# Editing a nanobody against a bacterial deaminase

The target is bacterial 2-iminobutanoate/2-iminopropanoate deaminase: MDAQVVEAPFDWQEQYAISQAHRVGHLVFTSGQAAIAPDGTVVGAGDLRAQIEQTMTNLAAVLEAAGSSLERVFKVTIYVTDMAGFPDIVDMRRRWFKAPWPSDTIVQVAALGLPELLVEIEAVATVDEA

The starting nanobody, numbered sequentially like the target: QVQLQESGGGLVQAGGSLRLSCAASGITISGNNLAWYRQTPGKQRERIAIIIRSGLTFYVDSVKGRFTISRDDAKNTMYLQMNSLIPEDTAVYYCNLIRVTREEYKDFWGRGTQVTVSS

In silico complex, binder last:
Amino acid sequence: MDAQVVEAPFDWQEQYAISQAHRVGHLVFTSGQAAIAPDGTVVGAGDLRAQIEQTMTNLAAVLEAAGSSLERVFKVTIYVTDMAGFPDIVDMRRRWFKAPWPSDTIVQVAALGLPELLVEIEAVATVDEA
Amino acid sequence: QVQLQESGGGLVQAGGSLRLSCAASGITISGNNLAWYRQTPGKQRERIAIIIRSGLTFYVDSVKGRFTISRDDAKNTMYLQMNSLIPEDTAVYYCNLIRVTREEYKDFWGRGTQVTVSS
């Protein structure tokens, strides 16, 4: 089963030598998304809620480009730099997903790829039905 | 068969405007990802604008604010409005459609149209 690179909408992926997503059959695997605007700038420094909004906006765009959507996500992994933000993460889950909720892992990490980043989220989803 | 046909290219003076069109046949543009690329001799083809199936648009920095990608699903045609053209915009412009269905993720390309911006 071949993995097929998704042509994602962002222009910074080549700068960091990544693809934003792959399709493998009817599954979509995304890179971790973060509060990086389409032009590669970090948004919402010091502001976890603002970073959550940009991160989830980016994730939705990558999934749509792959023929999927947030409704098709069944697994997320969430990386935060400070678990004190856990209530904001639960709020994000309620605002951006619906029951039955995706399977989830959340962990605190010492740092993310850029020093201003407070949250990173990767997902696995199915492609949309015909 | 799927066919993409660009039109609207040509010679224009710096500061001028052009509107490129890409008519699709054999495939519906609705629900698919659409993009414009350009290529200068000796360089790789560069994606300059994309409109993904949700309708969101993205541009490279060199054209942001000057170029606008759009689509008209009723006419099965995508467009690139190019304003404030500079000589560095001289290139062959290609339209690209990525068919995004449950079973298929596949590129289709137009033949290209030349845009030449004179100083």

All structures and binding effects here are computed and would need confirming by experiment.

## 1. I52V/R53N/Y105W

Is I52V/R53N/Y105W a gain-of-affinity change?

Prediction: No, affinity falls sharply. In the parent, the nanobody's CDR2 sets I52 against target A61, while R53 forms salt bridges with target E64 and D128. In CDR3, Y105 lies against target V6 and R23. Asparagine cannot keep those salt bridges, but the mutant has no reliable pose to show which edit matters.

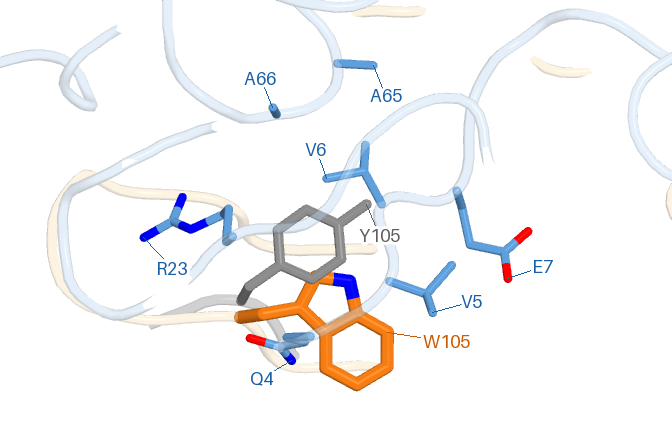
Y105W overlaid on the parent's pose near target Q4, V6, E7 and R23, with the old side chain gray, the new one orange and target residues blue. Here and below, any dashes link polar atoms that lie close in one sampled model; a bond that most other predictions lack is treated as absent in the text.

## 2. I29L/E103D/K106P

Suppose someone swaps in I29L/E103D/K106P. Is that an upgrade for binding?

Prediction: No, a downgrade. Binder positions 29 and 106 make no steady target contact before or after, and D103 keeps E103's hydrogen bond to target H26. Elsewhere, contacts shift both ways: R53 gains a hydrogen bond to the backbone of target S68, while Y105 loses its backbone bond to target Q4. Proline may distort CDR3, though no edit is tested alone.

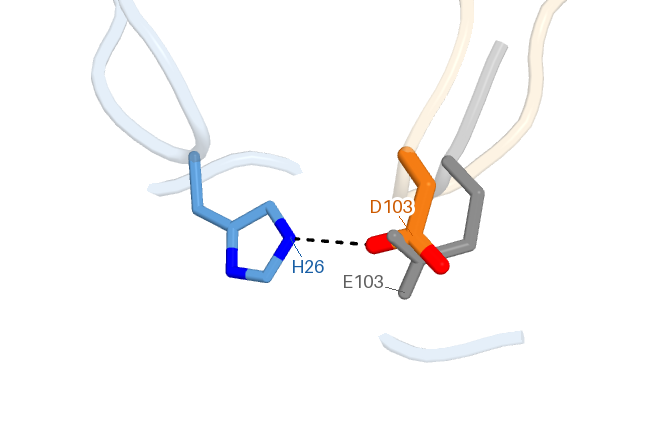
E103D beside target H26.

## 3. S54N/R102L/E103D

Does S54N/R102L/E103D make the nanobody a weaker binder?

Prediction: Not weaker; stronger, in fact. N54 still rests on target E64, and D103 still bonds to target H26. L102 gives up arginine's salt bridge with target E129 and hydrogen bond to H26, but keeps the backbone bond to target R23 and the packing on H26, V127 and E129. It also removes a positive charge near target R72.

Leucine may supply the useful packing without that repulsion, although the edits share the credit. This mutant becomes the parent.

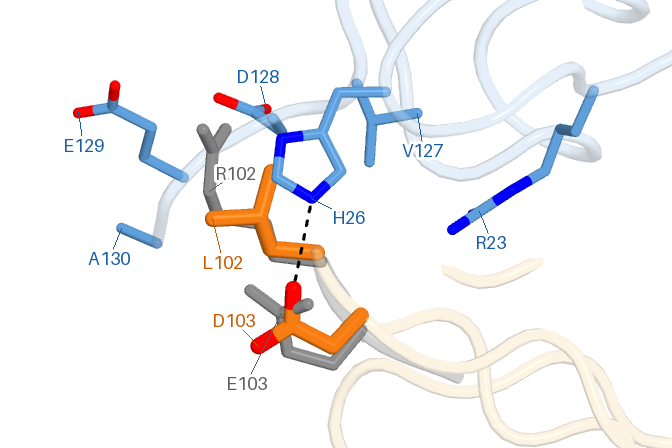
R102L and E103D near target R23, H26, V127 and E129.

## 4. R53Q/F58W/T101D

Does R53Q/F58W/T101D bring a gain in affinity?

Prediction: No, a large loss. Glutamine removes the charge R53 offers to target E64 and D128. Tryptophan adds bulk where the binder's F58 meets target P9, F10 and P38, and aspartate replaces T101, whose backbone bonds to target R23. Any of these could explain why no convincing complex emerges.

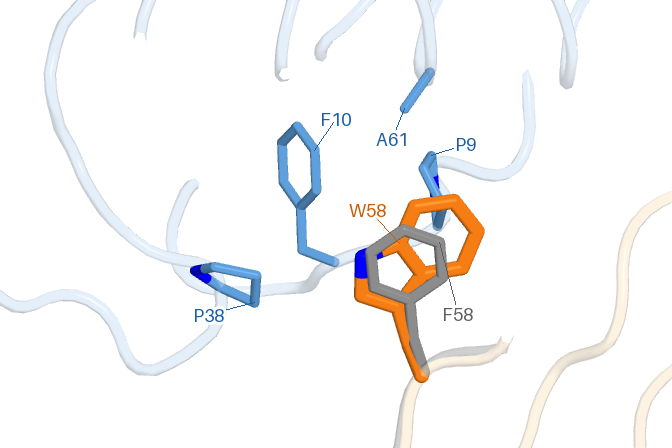
F58W overlaid on the parent's pose near target P9, F10 and P38.

## 5. R53N/L102A

Would swapping in R53N/L102A be an upgrade?

Prediction: No, a steep downgrade. The parent's R53 both pairs with acidic side chains and bonds to the backbone of target E64, G67 and S68. Asparagine is probably too short for this, while alanine removes most of L102's packing surface. The mutant cannot be placed with confidence.

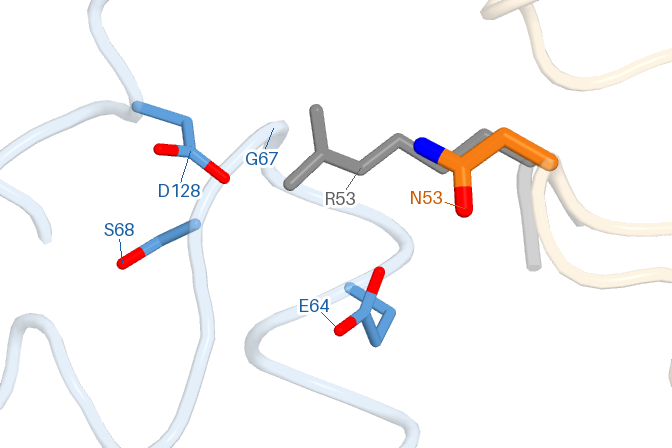
R53N overlaid on the parent's pose near target E64, G67, S68 and D128.

## 6. R53K/L102P

Might R53K/L102P weaken binding?

Prediction: Yes, considerably. Lysine keeps R53's charge but lacks arginine's broad, hydrogen-bonding tip. Proline constrains the CDR3 backbone just where it bonds to target R23. With both edits present and no dependable pose, we cannot tell whether lysine alone would serve.

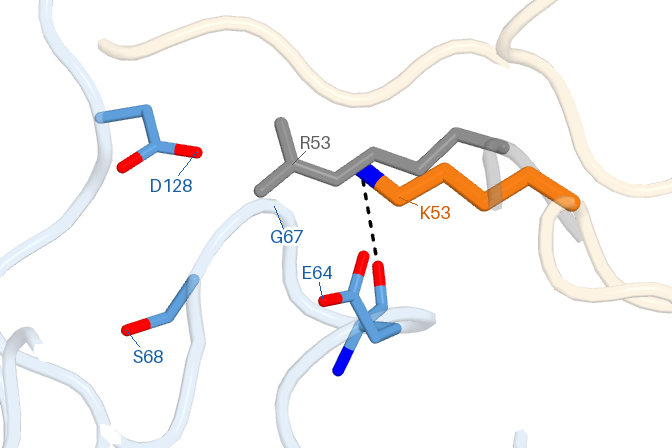
R53K near target E64, G67, S68 and D128.

## 7. I52R/V100L/L102Y

Is I52R/V100L/L102Y an affinity-raising change?

Prediction: No, it greatly reduces affinity. The parent's I52, V100 and L102 touch target A61, G67 and V127, respectively. Every replacement is larger, and arginine puts a charge against a nonpolar alanine. Crowding is plausible, but the mutant's placement is too uncertain to confirm it.

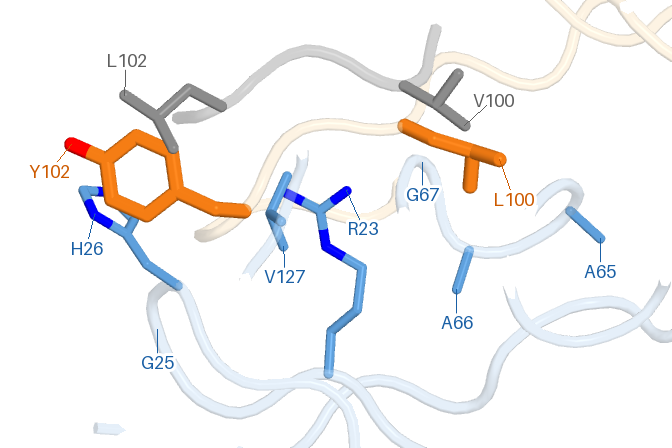
L102Y and V100L overlaid on the parent's pose near target R23, H26, G67 and V127.

## 8. F58I/D103N/Y105W

Suppose we try F58I/D103N/Y105W. Is binding upgraded?

Prediction: No, it is heavily downgraded. Isoleucine removes the flat ring that F58 lays against the target's prolines and F10. Asparagine neutralizes the binder's partner for target H26, and tryptophan lacks the hydroxyl with which Y105 likely reaches the backbone of target E7. No clear binding mode remains to separate these effects.

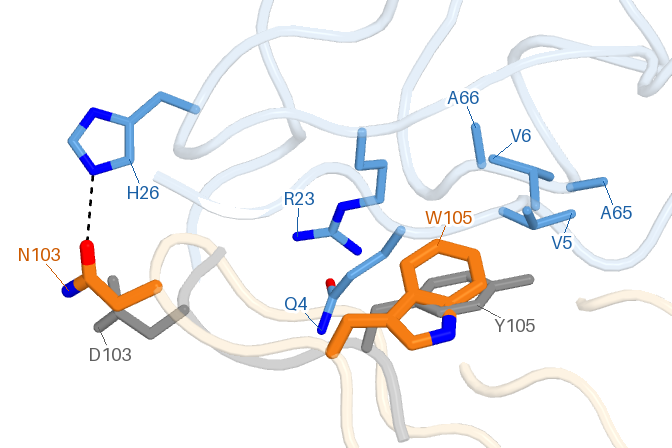
Y105W and D103N near target Q4, V6, R23 and H26.

## 9. I52M/Y105N

Does I52M/Y105N leave us with a weaker binder?

Prediction: Yes, much weaker. Methionine is a longer, more flexible partner for target A61, and asparagine cannot cover target V6 and R23 as the tyrosine ring does. Poorer packing may be why the complex is left unresolved.

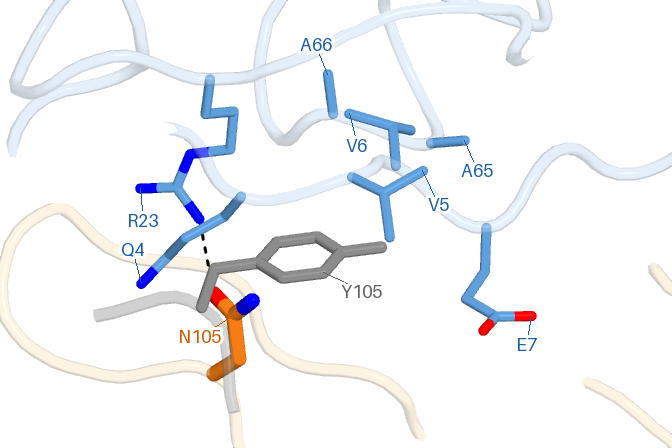
Y105N near target Q4, V6, E7 and R23.

## 10. N54S/L102S/D103E

Is N54S/L102S/D103E a gain for affinity?

Prediction: No, affinity drops a long way, and no trustworthy pose appears. Binder positions 54 and 103 revert to their starting residues, so the only novelty is serine at 102. It is probably too small to pack on target H26, V127 and E129 as arginine and leucine both do.

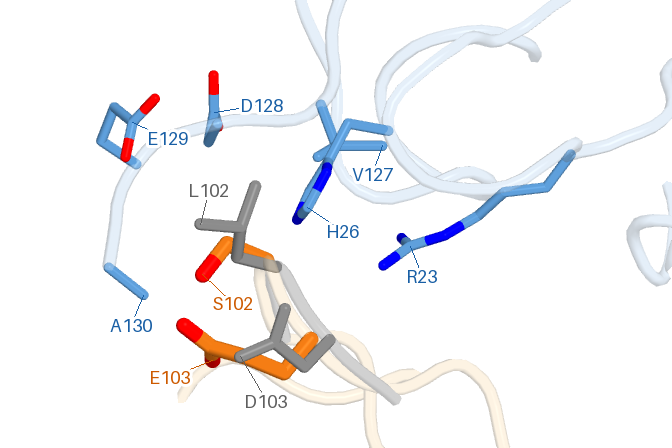
L102S and D103E near target R23, H26, V127 and E129.

## 11. I52W/R53H

If someone introduces I52W/R53H, is that an upgrade?

Prediction: No, a major downgrade. Tryptophan brings a large ring to I52's contact with target A61. Histidine, short and mostly neutral, seems a poor substitute for R53 between target E64 and D128. The mutant finds no well-defined position on the target.

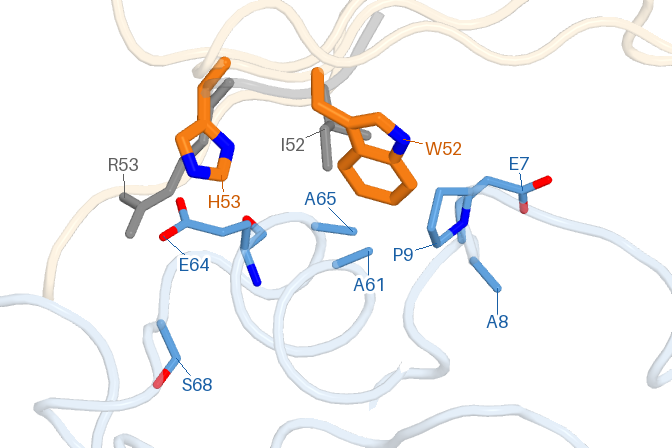
R53H and I52W overlaid on the parent's pose near target A61, E64, A65 and S68.

## 12. I98T/Y105R

Could I98T/Y105R make binding weaker?

Prediction: Yes, far weaker. Threonine shrinks the CDR3 side chain resting on target E7, and arginine replaces Y105's ring with a positive charge beside target R23. Repulsion or lost packing could be responsible, but there is no credible pose to inspect.

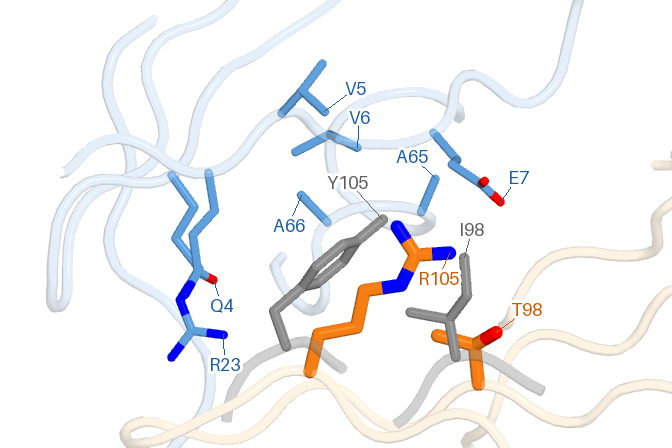
Y105R and I98T near target V6, E7 and R23.

## 13. I29V/D107K

Is I29V/D107K a gain-of-affinity change?

Prediction: Yes, affinity improves. Position 29 in CDR1 still makes no steady target contact. In CDR3, D107 has none either, but K107 packs against target E7 and forms a salt bridge with it. Reversing the charge near this glutamate is the likelier explanation, although I29V may contribute. Both edits carry forward into the new parent.

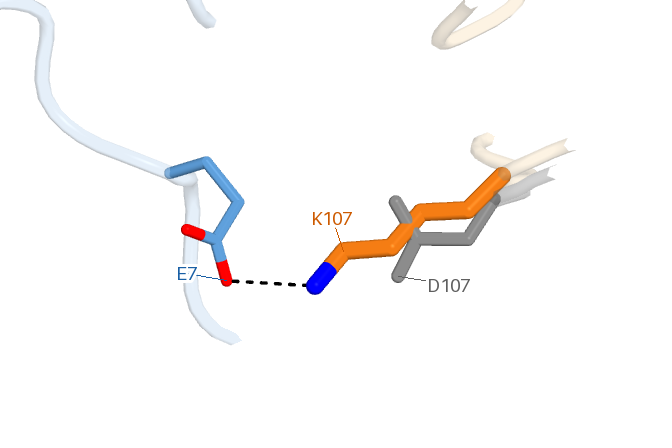
D107K beside target E7.

## 14. N33V/R53Y

Suppose N33V/R53Y goes in. Is that a step up for binding?

Prediction: No, a big step down. In CDR1, N33 hydrogen-bonds to the backbone of target A65, which a valine side chain cannot do. Tyrosine also forfeits R53's salt bridges. Losing these polar anchors may explain why the docking becomes unreliable.

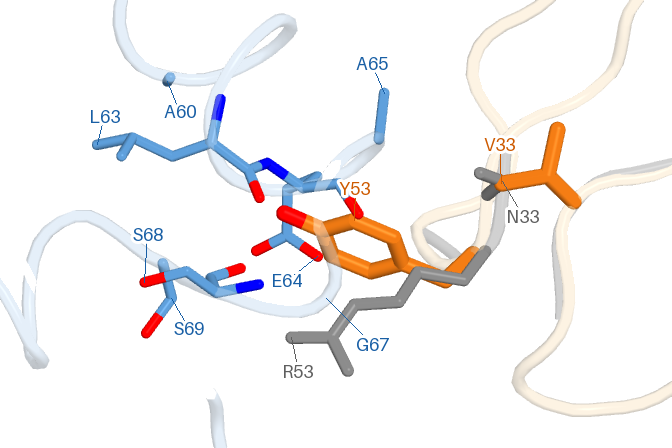
R53Y and N33V overlaid on the parent's pose near target E64, A65, G67 and S68.

## 15. N33Y/F58W/L102A

Is the nanobody a weaker binder with N33Y/F58W/L102A?

Prediction: Yes, a much weaker one. Y33 trades the hydrogen bond to target A65 for packing on target E7. W58 keeps target P9 and F10 but touches D11 instead of P38. A102 bonds through its backbone to target R23 and H26, yet loses leucine's packing. The binder's I52 and R53 also lose some contacts, suggesting a shifted, poorer fit.

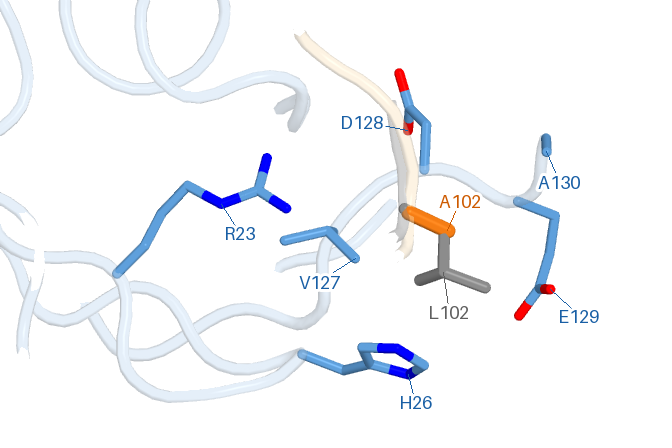
L102A near target R23, H26, V127 and E129.

## What the predictions favor

The best design is mutant 13, carrying I29V/S54N/R102L/E103D/D107K: QVQLQESGGGLVQAGGSLRLSCAASGITVSGNNLAWYRQTPGKQRERIAIIIRNGLTFYVDSVKGRFTISRDDAKNTMYLQMNSLIPEDTAVYYCNLIRVTLDEYKKFWGRGTQVTVSS

It is predicted to bind far better than the starting nanobody, with moderate confidence in the modelled interface.

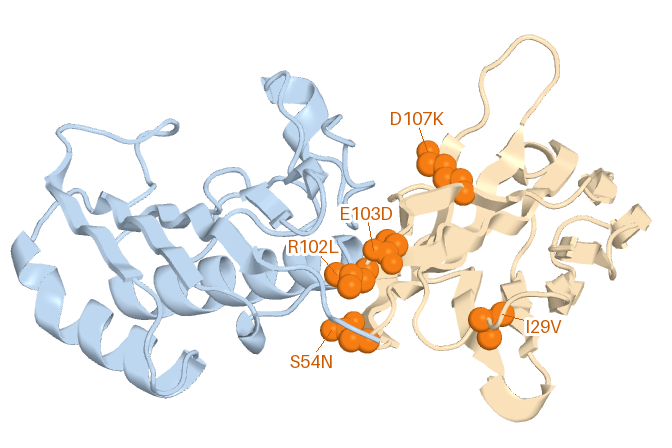
The final complex, with the target pale blue, the binder pale orange and side chains that differ from the start as orange spheres.

The predictions favor positive charge facing the target's acidic residues: binder R53 at E64 and D128, and K107 alongside framework R47 at E7. They also favor well-fitted packing, with binder I52 on the helix at A61 and A65, F58 on the P9/F10/P38 loop patch, L102 against H26 and V127, and Y105 against R23. Short polar side chains complete the interface, with binder N33 bonding to target A65 and D103 to target H26.

The changes to avoid appear to be replacing R53 or Y105, resizing I52 or F58, losing N33's hydrogen bond, and putting a small residue or proline at binder position 102. Every mutant combines edits, so these preferences remain inferences about individual positions.